# Shaping a minibinder against TsaE

Our target was TsaE, a tRNA threonylcarbamoyladenosine biosynthesis protein from the Parcubacteria group: MRKVVTKSLEETHAVAKEFLVWLNTTHKETTPVLALYGDLGAGKTAFVQGLAKAIGIKERITSPTFVLMKNYAICCGFDSSWSELVHIDAYRFETADDLKALNWEKVIMPADKIVALEWPERVATALPMDTTIPLYFRFIDETTREIELPDSVASSL

We started from this 66-residue minibinder: NYEEEFDKKFPSKEAREKGLDEELDDETRYELGEFQKEKGYTVKDLLNDDIRKKIAKEFWKEYLAQ

Backbone model:
Amino acid sequence: MRKVVTKSLEETHAVAKEFLVWLNTTHKETTPVLALYGDLGAGKTAFVQGLAKAIGIKERITSPTFVLMKNYAICCGFDSSWSELVHIDAYRFETADDLKALNWEKVIMPADKIVALEWPERVATALPMDTTIPLYFRFIDETTREIELPDSVASSL
Amino acid sequence: NYEEEFDKKFPSKEAREKGLDEELDDETRYELGEFQKEKGYTVKDLLNDDIRKKIAKEFWKEYLAQ
């Protein structure tokens, strides 16, 4: 794992795009679960917005605070194996069994989704061992965040 | 910048009544989570659109009355 410091929303989106390039190379034809660790305001949802933008999703991304899970179609013109971005906010979950209410098995069994999961510590025992990628987010100041991601992800920052 | 993307305190009346996830600031997201826990709402309750709308109306009524 290595740390990248971002000084703006645009830099966080650039890191998300670089991460997506790495993900499409290393986890093609899987359903990666991006485990997004960090407190409120640490940049998790901004990172998901950056992923969505890079993969061609035009809908606005917001944390699914009321609905718990939101699905975004990935256009057929994007050159990847993924058909959906699935955004989950597990903040209100008490145990991993709460994921069953979202049909978690049907979300992760096909090899055609990217899952962005906020508050993964709430559901740790349900995370797939082979396809879960931990990312760590830290608030530094108003414009500055720290993102910890796999060593092999390229960064222009 | 980050603050502008996440610093939205009072969504529209329509969004509040429909239980839509408009951009909520971090304080409001925290308070919503605590509200749901205090009231005993479950994850399964939140997946029901009618229940979610009732929860949203109740939350905003109490939150804005402060």
């Amino acid at each position: 794992m290595r740390k990248v410091v971002t000084k703006s929303l645009e830099e966080t989106h650039a890191v998300a795009k670089e991460f997506l390039v790495w993900l499409n190379t290393t986890h093609k034809e899987t359903t990666p679960v991006l485990a997004l660790y960090g407190d409120l305001g640490a940049g998790k949802t901004a990172f998901v917005q950056g992923l969505a933008k890079a993969i061609g999703i035009k809908e606005r991304i917001t944390s699914p605070t009321f609905v718990l899970m939101k699905n975004y179609a990935i256009c057929c013109g994007f050159d990847s194996s993924w058909s959906e971005l699935v955004h989950i906010d597990a903040y209100r979950f008490e145990t991993a069994d709460d994921l069953k209410a979202l049909n978690w098995e049907k979300v992760i069994m096909p090899a055609d989704k990217i899952v962005a999961l906020e508050w993964p510590e709430r559901v740790a025992t349900a995370l797939p061992m082979d396809t879960t990628i931990p990312l760590y987010f830290r608030f530094i100041d108003e414009t500055t965040r720290e993102i910890e991601l796999p060593d092999s992800v390229a960064s222009s920052l | 910048n980050y603050e502008e993307e996440f610093d939205k305190k009072f969504p529209s009346k329509e969004a509040r009544e429909k239980g839509l996830d408009e951009e909520l600031d971090d304080e409001t997201r925290y308070e919503l989570g605590e509200f749901q826990k205090e009231k005993g709402y479950t994850v399964k309750d939140l997946l029901n659109d009618d229940i979610r709308k009732k929860i949203a109306k109740e939350f905003w009524k109490e939150y804005l009355a402060q």

Let's begin with the site, which consisted mostly of loops. One stretch of the target ran from Arg60 through Thr65, Phe66, Val67 and Leu68 to Lys70. Another carried Tyr91, Arg92 and Phe93, followed by a helix bearing Asp98, Ala101 and Leu102. Leu40, Trp119 and Arg122 completed the surface.

Every structure and outcome here was predicted by computation, and none was measured in an assay. A script chose the substitutions, always in the binder and always on the current lead. At first that was the starting design, which had no reliable placement on the target.

## Trial 1

All told, the R29D/L46F/R52E variant was predicted to bind about as well as the start. Binder Phe46 rested against target Phe66, Leu68 and Arg92, binder Glu52 also met Phe66, and binder Asp29 grazed target Thr65. These contacts brought no clear advantage, so we kept the starting design.

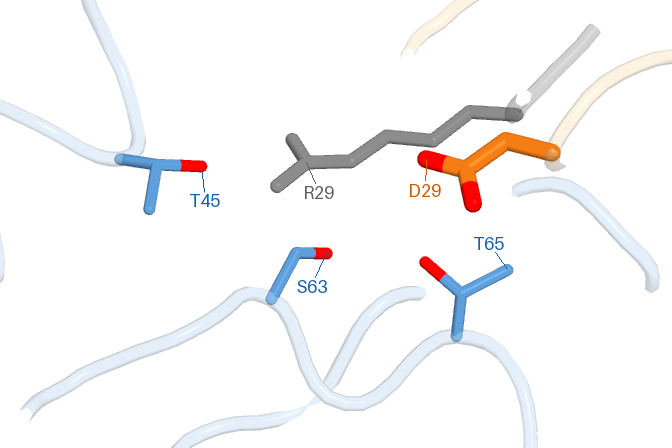
R29D is shown with the old side chain in gray, the new one in orange, and target Thr45, Ser63 and Thr65 in blue. In every panel, a dashed line is a polar contact in that particular model; the discussion ignores those that don't recur across predictions.

## Trial 2

N1Y/L32I/V43S weakened predicted binding. It enlarged the first residue, reshaped a hydrophobic side chain in helix 3 and made one in helix 4 polar. Neither design docked convincingly, so contacts could not explain the loss, and the variant was dropped.

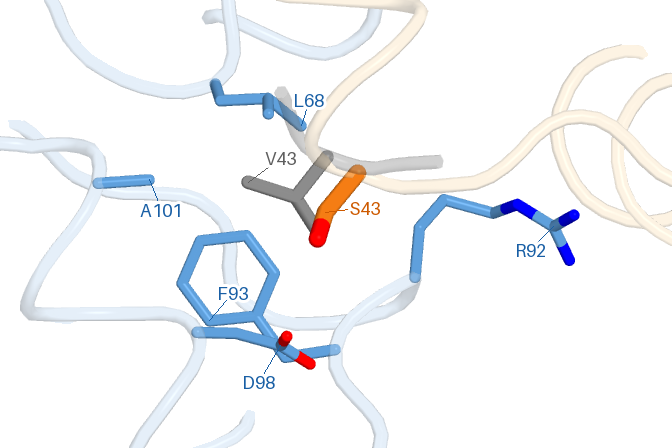
V43S is shown with target Leu68, Arg92, Phe93, Asp98 and Ala101.

## Trial 3

Per the model, E34V/Q36H probably lowered affinity. Valine and histidine generally suit a helix less well than glutamate and glutamine, so helix 3 may have suffered, but we had no dependable interface to inspect. The start remained the current lead.

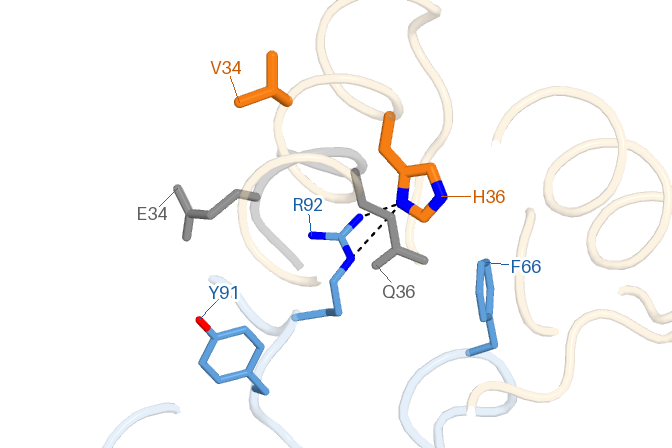
E34V and Q36H are shown with target Phe66, Tyr91 and Arg92.

## Trial 4

Overall, the R29K/Y30K/L32K variant was expected to bind more weakly, and we set it aside. Three lysines now crowded helix 3, two of them replacing largely nonpolar side chains. That may have cost useful packing surface, though the binder's position was again uncertain.

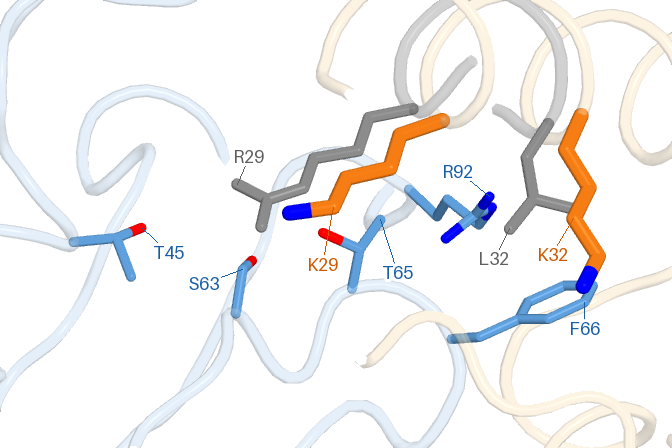
R29K and L32K are shown with target Ser63, Thr65, Phe66 and Arg92.

## Trial 5

Y2N/E23D/L32H left predicted binding essentially unchanged. Two more polar side chains and a shorter acid still gave no settled arrangement on the target, and none was carried forward.

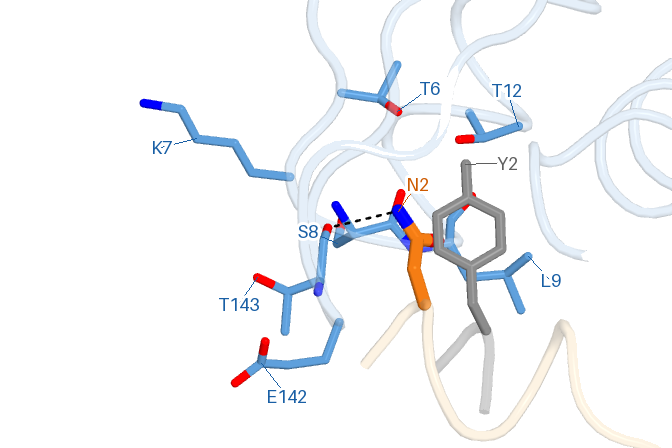
Y2N is shown with target residues including Thr6, Lys7, Leu9 and Glu142.

## Trial 6

Per the model, L20F/R29K/G33V probably boosted affinity by a wide margin. Now we had a defined interface: binder Phe20 lay against target Phe66, binder Lys29 against target Thr65, and binder Val33 against target Tyr91 and Arg92.

Think about the chemistry here. Phenylalanine offered one ring to another, while valine supplied nonpolar surface where glycine had no side chain. Either could have helped, but the substitutions arrived together and we could not divide the credit. All three entered the current lead.

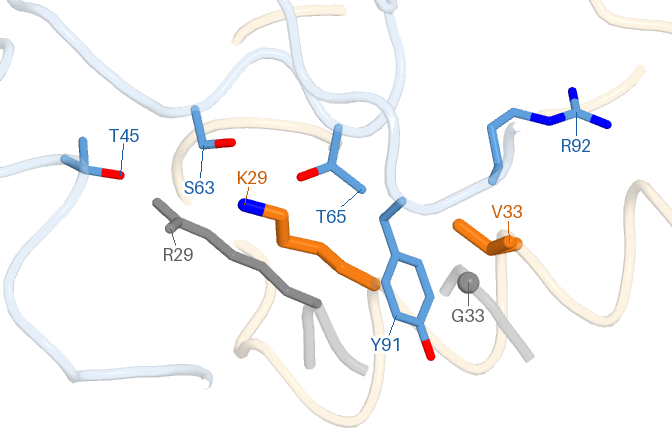
R29K and G33V are shown with target Ser63, Thr65, Tyr91 and Arg92.

## Trial 7

All told, the Q36M/R52K/K61V variant bound far more weakly in the model and was discarded. Binder Gln36 had brushed target Phe66 and Arg92, whereas methionine brushed only Arg92. Binder Lys52 kept target Phe66 but lost Val67, and position 61 made no lasting contact either way.

Farther off, binder Asp21 lost its packing against target Pro64 and its hydrogen bond to the Thr65 backbone, and binder Glu22 lost its salt bridge to target Arg60. That loosening of helix 2 plausibly contributed.

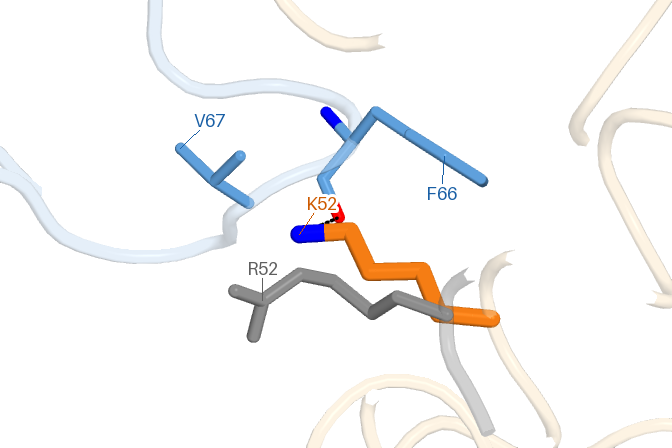
R52K is shown with target Phe66 and Val67.

## Trial 8

Y2K/R16Y/R52K strengthened predicted binding and became the current lead. Binder Arg16 had made no stable contact, but tyrosine reached target Phe66, adding another ring around it. Binder Glu22 also gained a backbone hydrogen bond to target Arg60, while position 2 stayed off the interface.

Notice that R52K again gave up target Val67, this time in an improved design. The accompanying substitutions apparently decided the result, with binder Tyr16 a likely but unproven contributor.

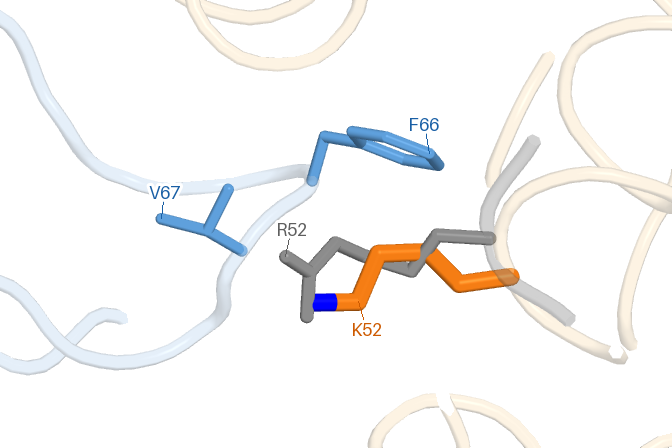
R52K is shown beside target Phe66 and Val67.

## Trial 9

According to the model, E22D/V33I probably lowered affinity sharply. Binder Glu22 had lain against target Arg60 and Thr62, holding Arg60 by a salt bridge and a backbone hydrogen bond. Aspartate, one carbon shorter, bonded to target Thr62 and Lys70 instead, suggesting that reach mattered as well as charge. Meanwhile, the larger binder Ile33 kept target Tyr91 but exchanged Arg92 for Thr65. We kept neither substitution.

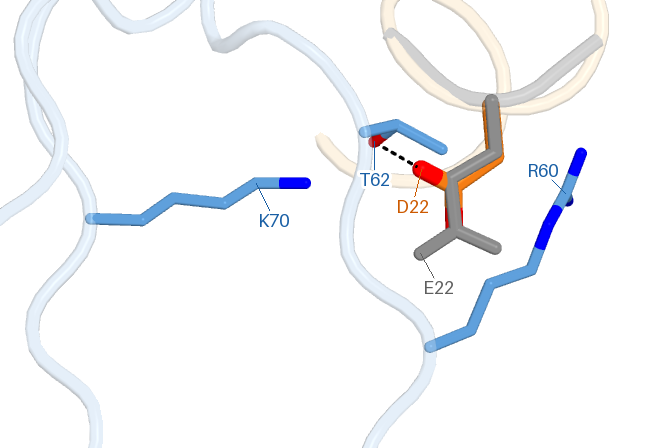
E22D is shown with target Arg60, Thr62 and Lys70.

## Trial 10

Taken together, L32V/V33F/L47M gave much weaker predicted binding and was rejected. In the current lead, binder Leu32 met target Phe66, binder Val33 met target Tyr91 and Arg92, and binder Leu47 sat among target Leu68, Ala101 and Leu102. The variant could no longer be placed reliably. All three replacements were hydrophobic, so the trouble probably lay in size and shape.

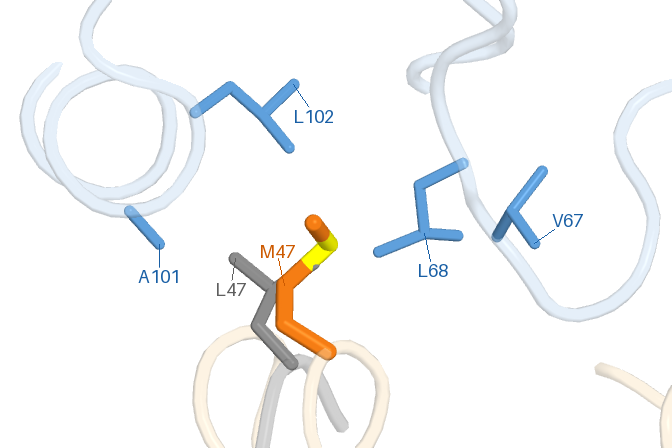
L47M is shown with target Val67, Leu68, Ala101 and Leu102.

## Trial 11

E22D/L47I greatly weakened computed binding. Binder Asp22 again let go of target Arg60, making only a hydrogen bond to Thr62. Binder Ile47, branching closer to the backbone than leucine, touched target Ala101 but no longer Leu68 or Leu102. Either loss could have mattered, and the current lead stood.

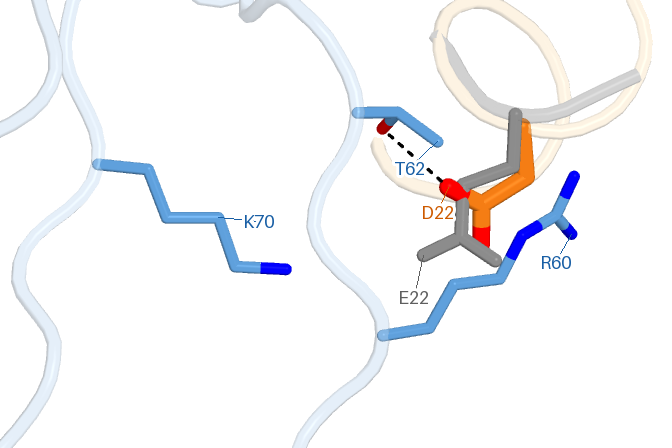
E22D is shown beside target Arg60, Thr62 and Lys70.

## Trial 12

Per the model, F20A/L47I/K52E probably cut affinity severely. Binder Ala20 lacked the ring that had reached target Phe66, and binder Ile47 again missed target Leu68, although binder Glu52 still touched Phe66. The whole binder shifted, its Glu17 leaving target Val67 and its Glu22 losing the backbone hydrogen bond to target Arg60. Thinner packing at two places may have allowed that slip. We discarded the variant.

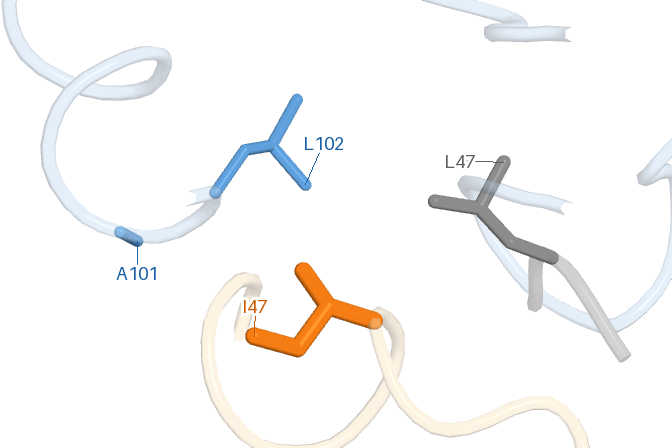
L47I is shown with target Ala101 and Leu102, with the old binder overlaid on the new pose.

## Trial 13

All told, the E22Q/D26I/V43I variant was predicted to bind much more weakly and was dropped. Both isoleucines kept their predecessors' target partners: Leu40 for position 26, and Arg92, Phe93 and Asp98 for position 43. Binder Gln22, however, only skimmed target Arg60 and Thr62. Glutamine has glutamate's length without its charge, so the missing salt bridge was the natural suspect, though the isoleucines could not be cleared.

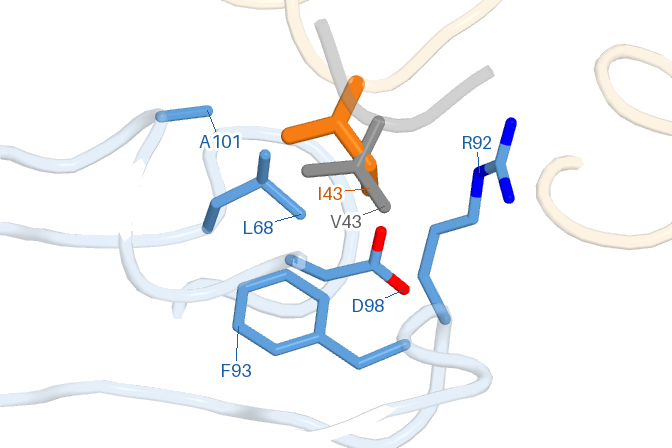
V43I is shown with target Leu68, Arg92, Phe93, Asp98 and Ala101.

## Trial 14

F20H/E22L/K52T weakened modelled binding drastically, leaving no trustworthy placement. Leucine at binder position 22 could not form a salt bridge with target Arg60, and two binder residues that had flanked target Phe66 became a more polar histidine and a shorter threonine. The damage may have been cumulative, and the current lead stayed.

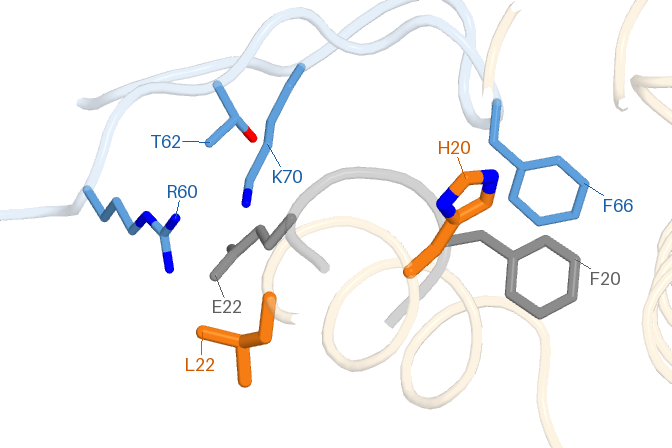
E22L and F20H are shown with target Arg60, Thr62, Phe66 and Lys70, with the variant overlaid on the earlier design's pose.

## Trial 15

In the model, F20L/K29R probably lowered affinity. Both substitutions restored starting residues. Binder Leu20 still touched target Phe66, and binder Arg29 still lay against target Thr65, but it hydrogen-bonded to Thr65 where lysine had bonded to the target's Ser63 backbone. Binder Lys37 also lost its packing against target Arg92. The Phe20 and Lys29 pair therefore seemed useful to the binder, and we retained it.

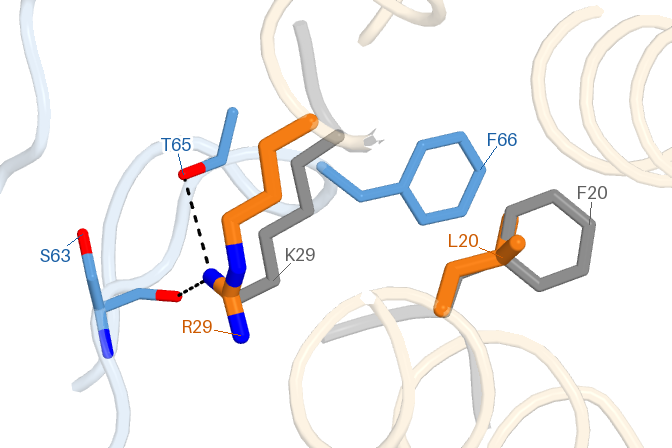
F20L and K29R are shown with target Ser63, Thr65 and Phe66.

## Trial 16

On balance, the Y30L/V43S variant was expected to bind far more weakly. Binder Leu30 kept tyrosine's target partners, Leu40 and Tyr91. Binder Val43 had packed against target Arg92, Phe93 and Asp98, whereas serine touched Phe93 and Glu94 and hydrogen-bonded to Asp98.

Target Arg92 gained packing from binder Leu32 and a hydrogen bond from binder Gln36, but binder Glu22 lost its backbone bond to target Arg60 and its packing against Arg60 and Thr62. The new hydrogen bonds apparently did not repay those losses, and we dropped the variant.

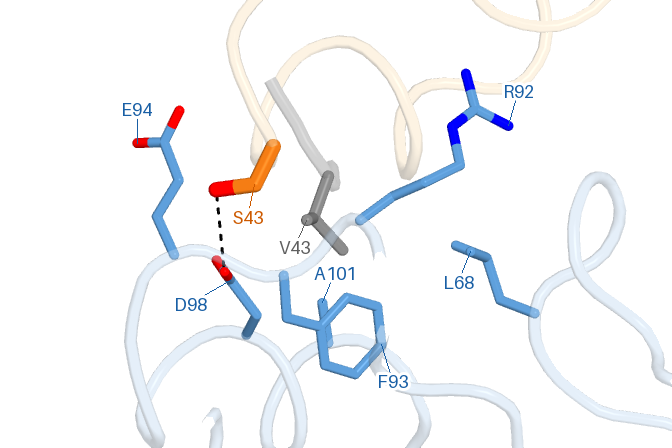
V43S is shown with target Arg92, Phe93, Glu94 and Asp98.

## Trial 17

G19Y/F20M strengthened predicted binding and became the current lead. The contacts did not explain why: binder Tyr19 had no steady partner on the target, binder Met20 met target Phe66 as phenylalanine had, and binder Lys37 stopped packing against target Arg92. Perhaps replacing glycine steadied helix 2, or flexible methionine fitted the ring better.

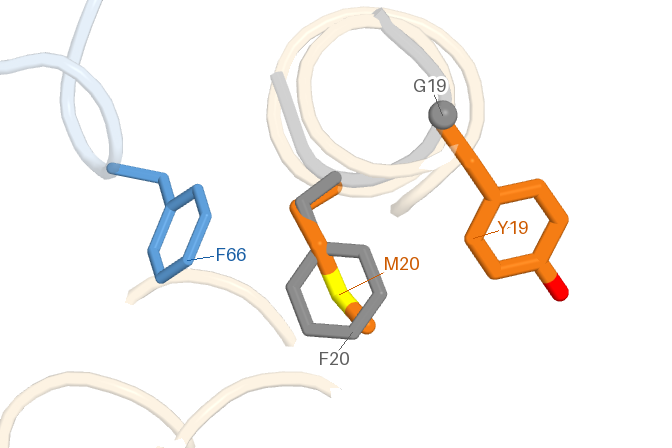
G19Y and F20M are shown with target Phe66.

## Trial 18

Per the model, Y16R/L46S/K52Y probably lowered affinity steeply. Target Phe66 lost contact with binder positions 16 and 56, although binder Tyr52 still met it. Binder Ser46 replaced leucine's packing against target Leu68 and Arg92 with a hydrogen bond to Arg92, and binder Tyr41 lost its backbone bond to that arginine. Binder Val43 picked up target Leu68, but this apparently could not offset the lost packing. We kept the current lead.

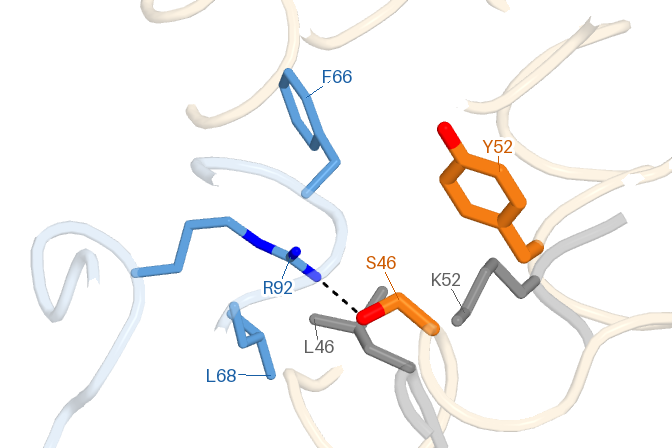
L46S and K52Y are shown with target Phe66, Leu68 and Arg92.

## What the predictions favored

The best design overall came from trial 17 and carried Y2K/R16Y/G19Y/L20M/R29K/G33V/R52K relative to the start. Its interface was modelled with confidence, and its predicted binding was far stronger.

Here is its sequence: NKEEEFDKKFPSKEAYEKYMDEELDDETKYELVEFQKEKGYTVKDLLNDDIKKKIAKEFWKEYLAQ

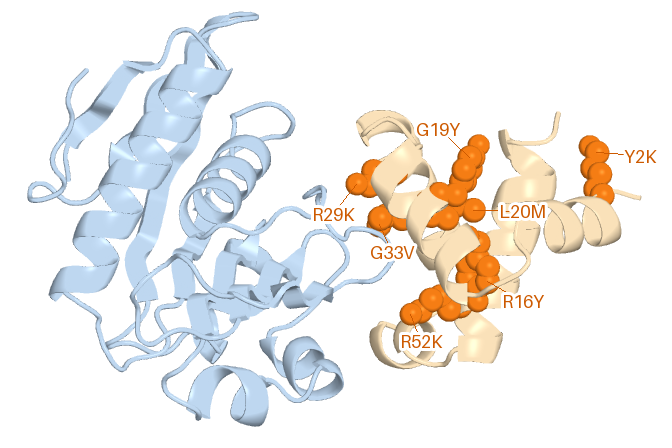
The final complex is shown with the target in pale blue, the binder in pale orange, and side chains that differ from the start as orange spheres.

So what did this target want? First, the predictions favored nonpolar surface around target Phe66, supplied by binder Tyr16, Met20, Leu32, Ala56 and probably the carbon chains of Glu17 and Lys52. Position 16 fared best as an aromatic, and position 20 as methionine or phenylalanine.

Second, they favored well-placed polar contacts alongside it. Binder Asp21 hydrogen-bonded to the backbone of target Thr65, Phe66 and Val67, and binder Lys29 to that of target Ser63. Binder Glu22 formed salt bridges with target Arg60 and Lys70. Every variant that shortened or neutralized this glutamate fared far worse, though each carried other substitutions too.

Third, they favored closely fitted aliphatic side chains: binder Val33 against target Tyr91 and Arg92, binder Val43 against target Arg92, Phe93 and Asp98, binder Leu46 against target Leu68 and Arg92, and binder Leu47 against target Leu68, Ala101 and Leu102.

Because substitutions always came in groups, these lessons remain inferences. Within that limit, the predictions argued against stripping side chains from around target Phe66, replacing binder Glu22, enlarging binder Val33, reshaping binder Leu47, or trading the packing at binder positions 43 and 46 for a serine's hydrogen bond.